Tuning a minibinder against a NUDIX hydrolase

The surface this binder covers, on a NUDIX hydrolase from Bacillaceae, runs from an exposed strand near the N-terminus, across the neighboring strand and a leucine-bearing loop, to a patch of charged residues. The 92-residue minibinder pairs its first strand with the exposed one and lays its second helix over much of the rest.

The target sequence: MVANNNGTKVLTDAHGRTYLSVEENESVVVLAKDGEDFILINQYRKPVDSYIVQLPGGGVEKGEDLPEAAKRELIEETGFECGEVHYLGKMLAAPWLCDEVTHVFFTEEVLERKDQQLEAHETIEVLRISVDECLENIKNSNFNDPELCYGVLQAKLQGYISS

The starting binder: GINFEFDSEELVRKFLKAYIEKFKEFMGEPVKVRVEGNRVFLDDDYVITVNGLKMVIDAPEGASKQTIENLLYIVARAVELIGEIRDREARQ

The two are predicted to dock like this:
Amino acid sequence: MVANNNGTKVLTDAHGRTYLSVEENESVVVLAKDGEDFILINQYRKPVDSYIVQLPGGGVEKGEDLPEAAKRELIEETGFECGEVHYLGKMLAAPWLCDEVTHVFFTEEVLERKDQQLEAHETIEVLRISVDECLENIKNSNFNDPELCYGVLQAKLQGYISS
Amino acid sequence: GINFEFDSEELVRKFLKAYIEKFKEFMGEPVKVRVEGNRVFLDDDYVITVNGLKMVIDAPEGASKQTIENLLYIVARAVELIGEIRDREARQ
């Protein structure tokens, strides 16, 4: 999502295709379930000129443990603290272009809400959406962010949610 | 800034050209372009610095997270454009 300070290489493969290699190329997102609701974010995305419903998350800081990065991003973007997080898997959004990896976590141990800690506010709105409503919106393509869809799919397949 | 390394000077030139084109496309309106030595200024505060096989793309001071993400999108579009041009030329 956000470029790190260690740099990006612009490379050509053996077939002449151009691609990107990002040093410290990892990010995290977290699917947080509080009762029967998911805690999601709604954010304006200029490339598609739309508000997009997504999972809270962001870049992993150098030397940062992945589960701790997931908990940190949840607090920063939504204000919710959480207990244990469970690893759902890794997602490769654009493997033909770059080597960025997004690690997806799940938690149902959502704790007391604190104030959001957003820097240089980017109009991030916190949403509470029921599991059933989220699934319906994915089904009808109103929710189409791949990290959100991947996270919900994996949570279902791994038995963390039902419907 | 966003730091880039390239595997050839030819790729630096191709990327620079493609990036500027996609930056203009993204903005959707005329973009002022000014060149001073090894630096290219886009609308005065977006700066590209080229040193051999290295390039730094800087957003304006204090730029939002969204602005940085927009520049990365432009980078991705530029890389795709290089590939499209290469594919078109190879078919001829």
């Amino acid at each position: 999502m956000v470029a790190n300070n260690n740099g990006t290489k612009v490379l050509t493969d053996a077939h002449g295709r151009t691609y990107l290699s990002v040093e410290e190329n990892e990010s995290v997102v977290v699917l947080a379930k509080d009762g029967e609701d998911f805690i999601l974010i709604n954010q304006y995305r200029k490339p598609v000129d739309s508000y997009i419903v997504q999972l809270p998350g962001g870049g992993v800081e150098k030397g940062e443990d992945l589960p701790e990065a997931a908990k940190r991003e949840l607090i920063e973007e939504t204000g919710f603290e959480c207990g244990e997080v469970h690893y759902l898997g890794k997602m490769l959004a654009a493997p033909w272009l770059c080597d960025e990896v997004t690690h997806v976590f799940f938690t149902e141990e959502v704790l007391e809400r604190k104030d959001q800690q957003l820097e240089a506010h980017e109009t991030i709105e916190v949403l509470r959406i029921s599991v059933d409503e989220c699934l319906e919106n994915i089904k009808n393509s109103n929710f189409n962010d791949p990290e959100l869809c991947y996270g919900v799919l994996q949570a279902k397949l791994q038995g963390y949610i039902s419907s | 800034g966003i730091n880039f390394e390239f595997d050839s000077e030819e790729l630096v030139r191709k990327f620079l050209k493609a990036y500027i084109e996609k930056f203009k496309e993204f903005m959707g309106e005329p973009v002022k372009v000014r060149v001073e030595g090894n630096r290219v200024f886009l609308d005065d505060d977006y700066v590209i610095t080229v040193n051999g096989l290295k390039m730094v793309i800087d957003a304006p001071e204090g730029a939002s997270k969204q602005t940085i993400e927009n520049l990365l999108y432009i980078v991705a579009r530029a890389v795709e454009l290089i590939g499209e041009i290469r594919d078109r030329e190879a078919r001829q």

All structures and binding outcomes here are computed predictions, not measurements. Each design is made from, and compared with, the best one so far, called the parent sequence.

I2S+E69K is predicted to be highly unfavorable for binding. Binder Ile2 has no steady target contact, but Glu69, on the second helix, forms a salt bridge with target Arg45. The variant cannot be placed reliably on the target. Setting lysine against a positive arginine is the likelier cause, though the two mutations are not separated.

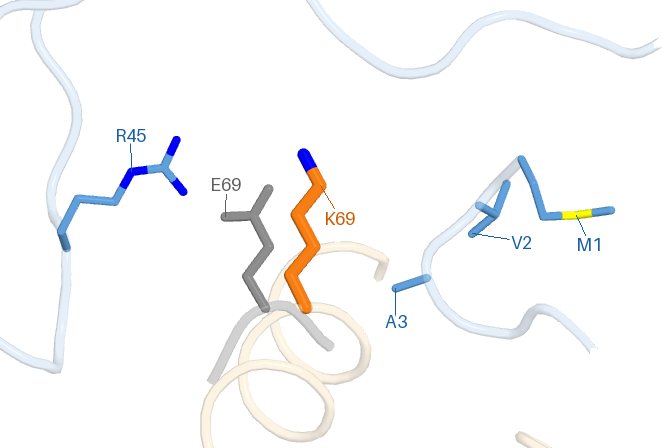
E69K beside target Arg45 and Met1 to Ala3, with the old side chain in gray, the new one in orange and target residues in blue. In every panel, a dashed line is a polar contact in that particular model; the text goes by what most predictions agree on, which may be fewer bonds.

The L11V+V79F variant is modelled as a far worse binder than the parent sequence. Binder Leu11, on the first helix, rests against target Val10 and Leu11, while binder Val79 nestles among target Thr18, Leu20 and Leu97. No trustworthy complex emerges. Phenylalanine may be too large for that space, or the shorter valine at position 11 may lose packing.

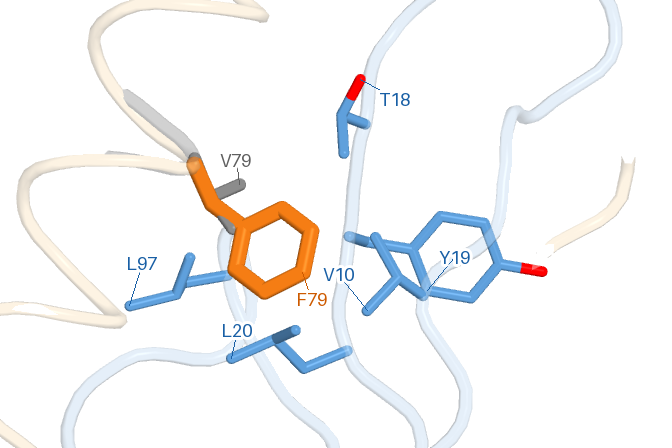
V79F overlaid on the parent's pose, among target Thr18, Leu20 and Leu97.

When you put N70G into the binder, predicted affinity falls sharply. Asn70, on the second helix, lies against target Lys46, and the variant has no settled binding position. Glycine removes the side chain and also tends to loosen helices, so both effects could contribute.

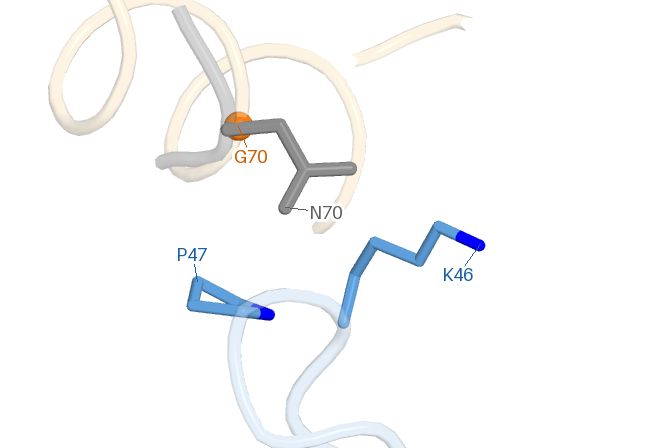
N70G near target Lys46 and Pro47.

There is reason to expect that D7M+V75W makes binding much weaker. Binder Asp7, in a loop, touches target Leu11 and hydrogen bonds to the backbone of target Thr12, while binder Val75 meets target Leu20. The new arrangement is uncertain, but methionine is a poor hydrogen-bond partner, and tryptophan may crowd a site that fits valine.

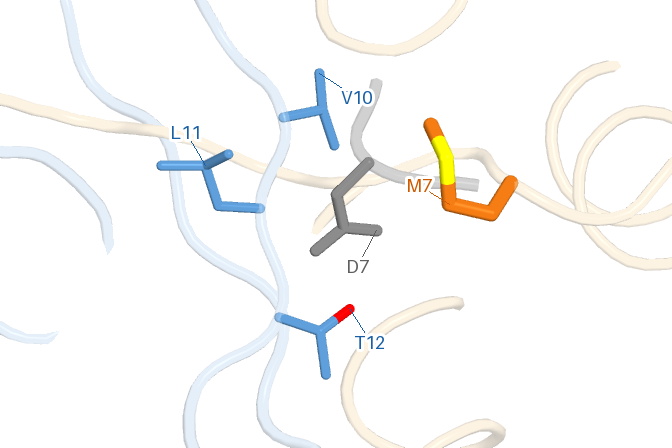
D7M overlaid on the parent's pose, beside target Val10, Leu11 and Thr12.

Binding-wise, the F15L+N70A variant is predicted to be impaired. Binder Phe15, on the first helix, only grazes target Val10, and Asn70 is again taken away from target Lys46. The new contacts cannot be read with confidence. The drop is smaller than with N70G, perhaps because alanine suits a helix better, though F15L clouds the comparison.

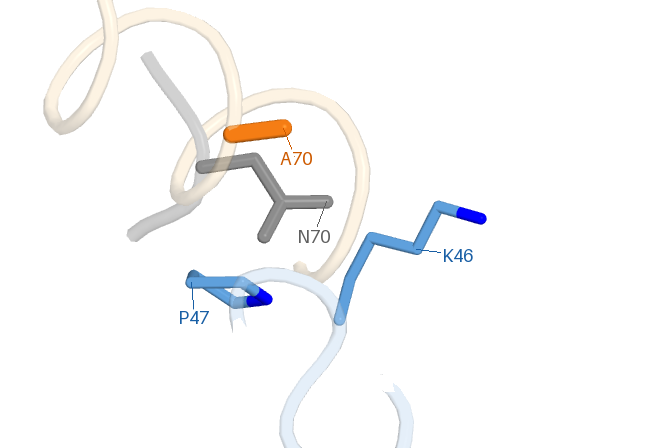
N70A near target Lys46 and Pro47.

In the model, A76K renders the binder stickier toward the target. Ala76, on the second helix, hardly reaches target Leu97. Lysine lies against that leucine and forms a salt bridge with target Glu100, and binder Glu80 now meets Leu97 too. A long hydrocarbon stem with a positive tip seems well matched to a greasy residue next to an acid. This design becomes the parent sequence.

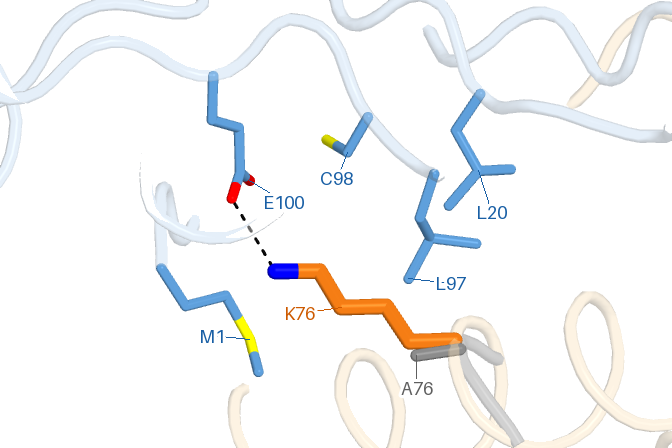
A76K with target Leu20, Leu97, Cys98 and Glu100.

E69I+I82T is computed to be very unfavorable for binding. Isoleucine cannot keep binder Glu69's salt bridge to target Arg45, whereas binder Ile82, farther along the same helix, only brushes target Thr18. The variant has no dependable placement. Suspicion again falls on the lost bridge, although position 69 has not been changed alone.

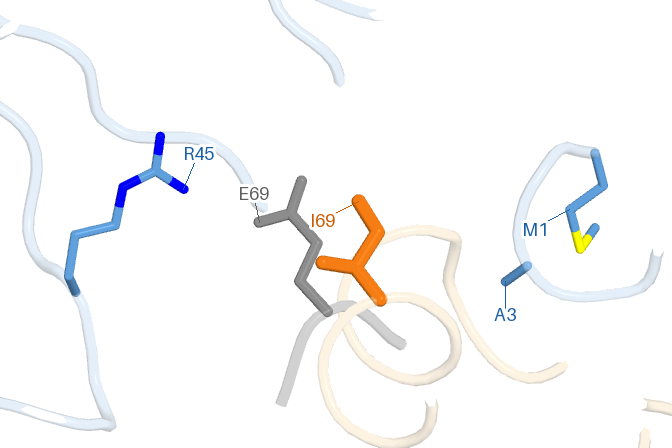
E69I with target Met1, Ala3 and Arg45.

The F4L variant is predicted to be a better binder than the parent sequence. In the parent, Phe4 on the first strand contacts target Thr8, while leucine contacts both Thr8 and Val10, suggesting a neater fit across the paired strands. Farther off, binder Gln66 gains a hydrogen bond to the backbone of target Tyr44, and binder Ser64 leaves target His121. F4L is carried forward.

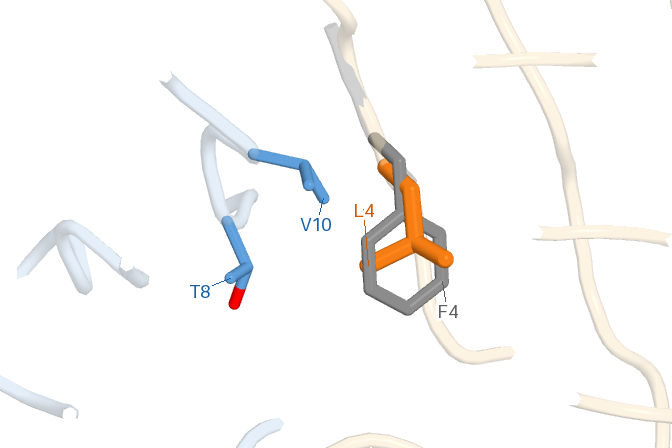
F4L beside target Thr8 and Val10.

With R86Y in the binder, modelled affinity falls. Arg86, late in the second helix, hydrogen bonds to the backbones of target His15 and Gly16. Tyrosine leans on both residues but keeps only the bond to His15. Arginine's several hydrogen-bond donors probably serve this stretch of backbone better than a single hydroxyl.

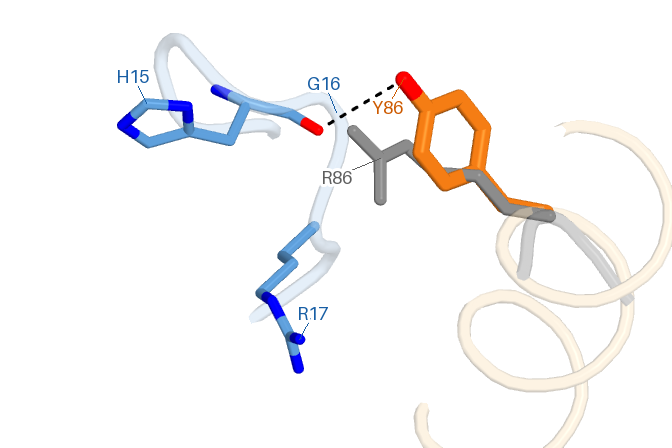
R86Y beside target His15, Gly16 and Arg17.

D7L is expected to make binding far weaker. In the parent, binder Asp7 pairs backbone to backbone with target Val10, touches target Leu11 and bonds to the backbone of target Thr12. With leucine, the binder finds no convincing position. Since this mutation acts alone, it suggests that the loop needs a small polar side chain, which also fits the D7M+V75W result.

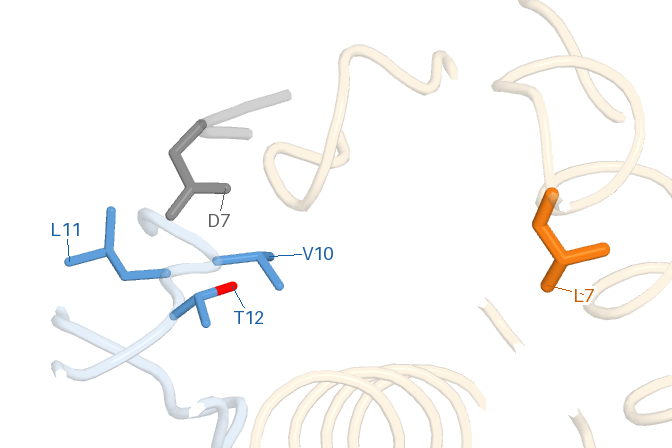
D7L overlaid on the parent's pose, beside target Val10, Leu11 and Thr12.

For the L11F variant, predicted binding is badly impaired. The binder's leucine sits against target Val10 and Leu11, but phenylalanine merely skims target Thr12 and Thr18, and binder Asp7 loses its backbone bond to Val10. New contacts elsewhere, with target Lys9, His121 and Ala3, do not compensate. The rigid ring may pry at the end of the strand pairing.

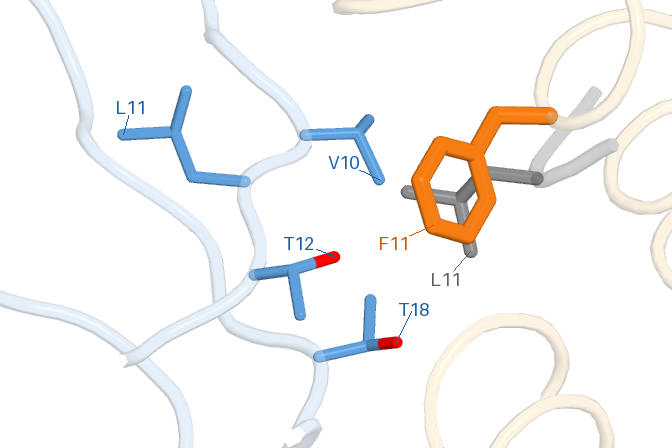
Binder mutation L11F with target Val10, Leu11, Thr12 and Thr18.

In the prediction, F26K+V79T renders the binder much less sticky. Binder Phe26, on the first helix, covers target Lys46 and Pro47, and binder Val79 fills the space by target Thr18, Leu20 and Leu97. Where the variant sits is unclear. Lysine may be repelled by Lys46, and threonine would bring a hydroxyl next to two leucines, so either could be responsible.

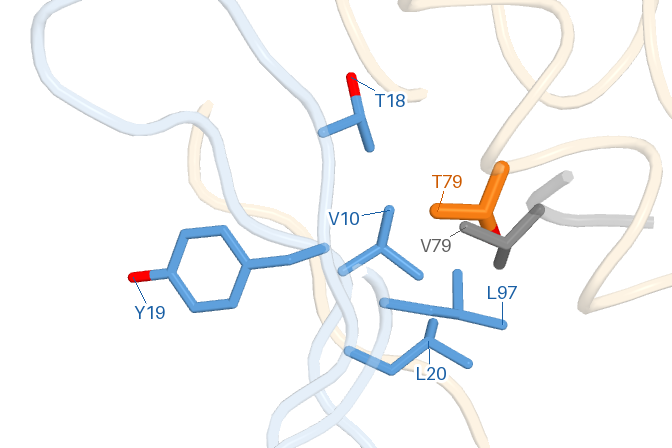
V79T among target Thr18, Leu20 and Leu97.

L11K+G83N is predicted to be favorable for binding. Binder Lys11 trades leucine's hydrophobic contacts for hydrogen bonds to target Thr12 and Thr18. On the second helix, where Gly83 has no steady contact, asparagine lies against target Arg17 and Thr18 and bonds to the latter's backbone. Binder Asp7 adds a bond to Thr12, and binder Asp87 forms a salt bridge with Arg17, although that target arginine now sits near the like charge of binder Arg86. The polar network plausibly explains the gain, and both mutations enter the parent sequence.

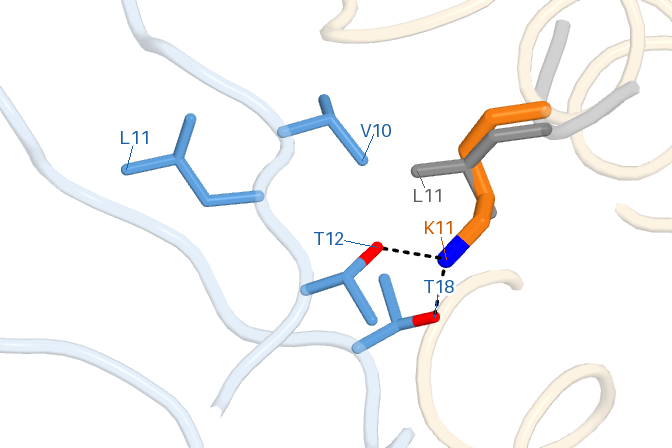
Binder mutation L11K with target Val10, Leu11, Thr12 and Thr18.

The I68F+E80V variant is modelled as about as good a binder as the parent sequence. On the second helix, Ile68 makes no lasting target contact, and phenylalanine only just reaches target Ala3. At binder position 80, glutamate's contact with target Leu97 gives way to valine's with target Trp96. This may be an even trade, and neither mutation is kept.

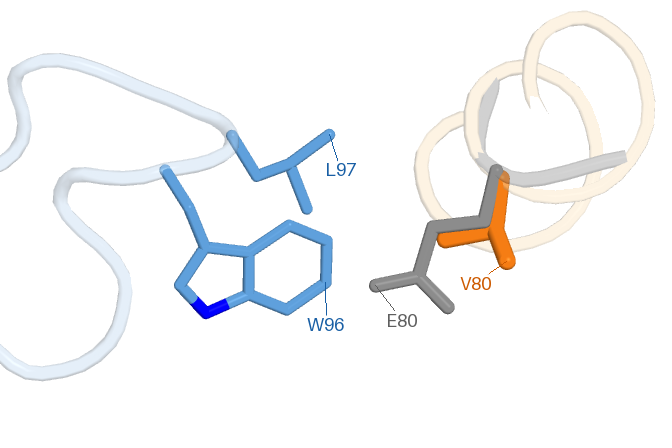
E80V beside target Trp96 and Leu97.

When you put N83L into the binder, computed affinity falls. Leucine still lies against target Arg17 and Thr18 but cannot make asparagine's hydrogen bond to the Thr18 backbone. Elsewhere, binder Lys11 picks up a contact with target Val10 as binder Leu4 loses one, and binder Gln66 lets go of target Tyr44. The amide at position 83 appears to offer more than bulk alone.

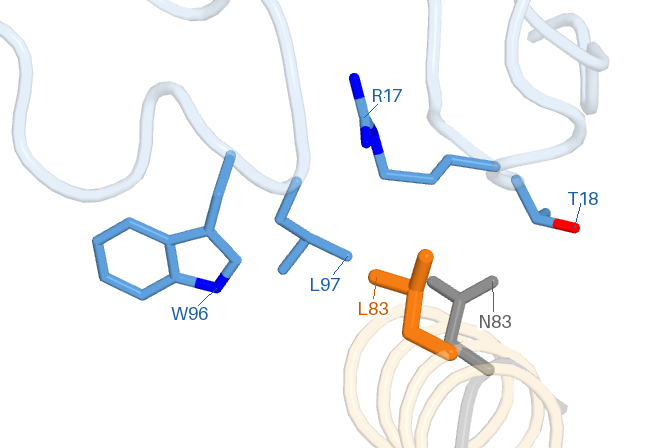
N83L with target Arg17, Thr18, Trp96 and Leu97.

The best design overall carries F4L+L11K+A76K+G83N. It is predicted to bind far better than the starting binder, with a confidently modelled interface.

Its sequence: GINLEFDSEEKVRKFLKAYIEKFKEFMGEPVKVRVEGNRVFLDDDYVITVNGLKMVIDAPEGASKQTIENLLYIVKRAVELINEIRDREARQ

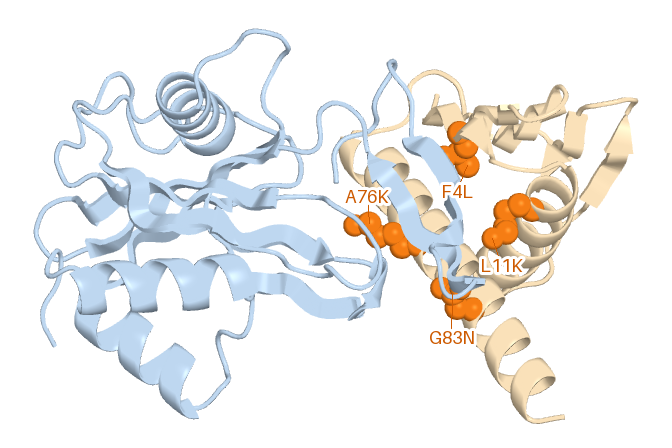
The final complex, with the target in pale blue, the binder in pale orange and the side chains that differ from the start as orange spheres.

Along the target's exposed strand, the predictions favor a binder that keeps its backbone paired with target Thr8 and Val10, with leucine at binder position 4 and aspartate at 7. They favor lysine at 11 together with asparagine at 83, offering hydrogen bonds around target Thr12 and Thr18, and arginine at 86 for the backbone of target His15 and Gly16. On the second helix, they favor complementary charges: lysine at 76 for target Glu100 and, probably, glutamate at 69 for target Arg45.

The predictions disfavor a greasy side chain at binder position 7 or 83, an aromatic ring at 11 or 86, and glycine in place of Asn70. Binder Phe26, Val75 and Val79 also look best left alone, as a ring over target Lys46 and Pro47 and two compact hydrophobic side chains near target Leu20, though that evidence comes only from paired mutations.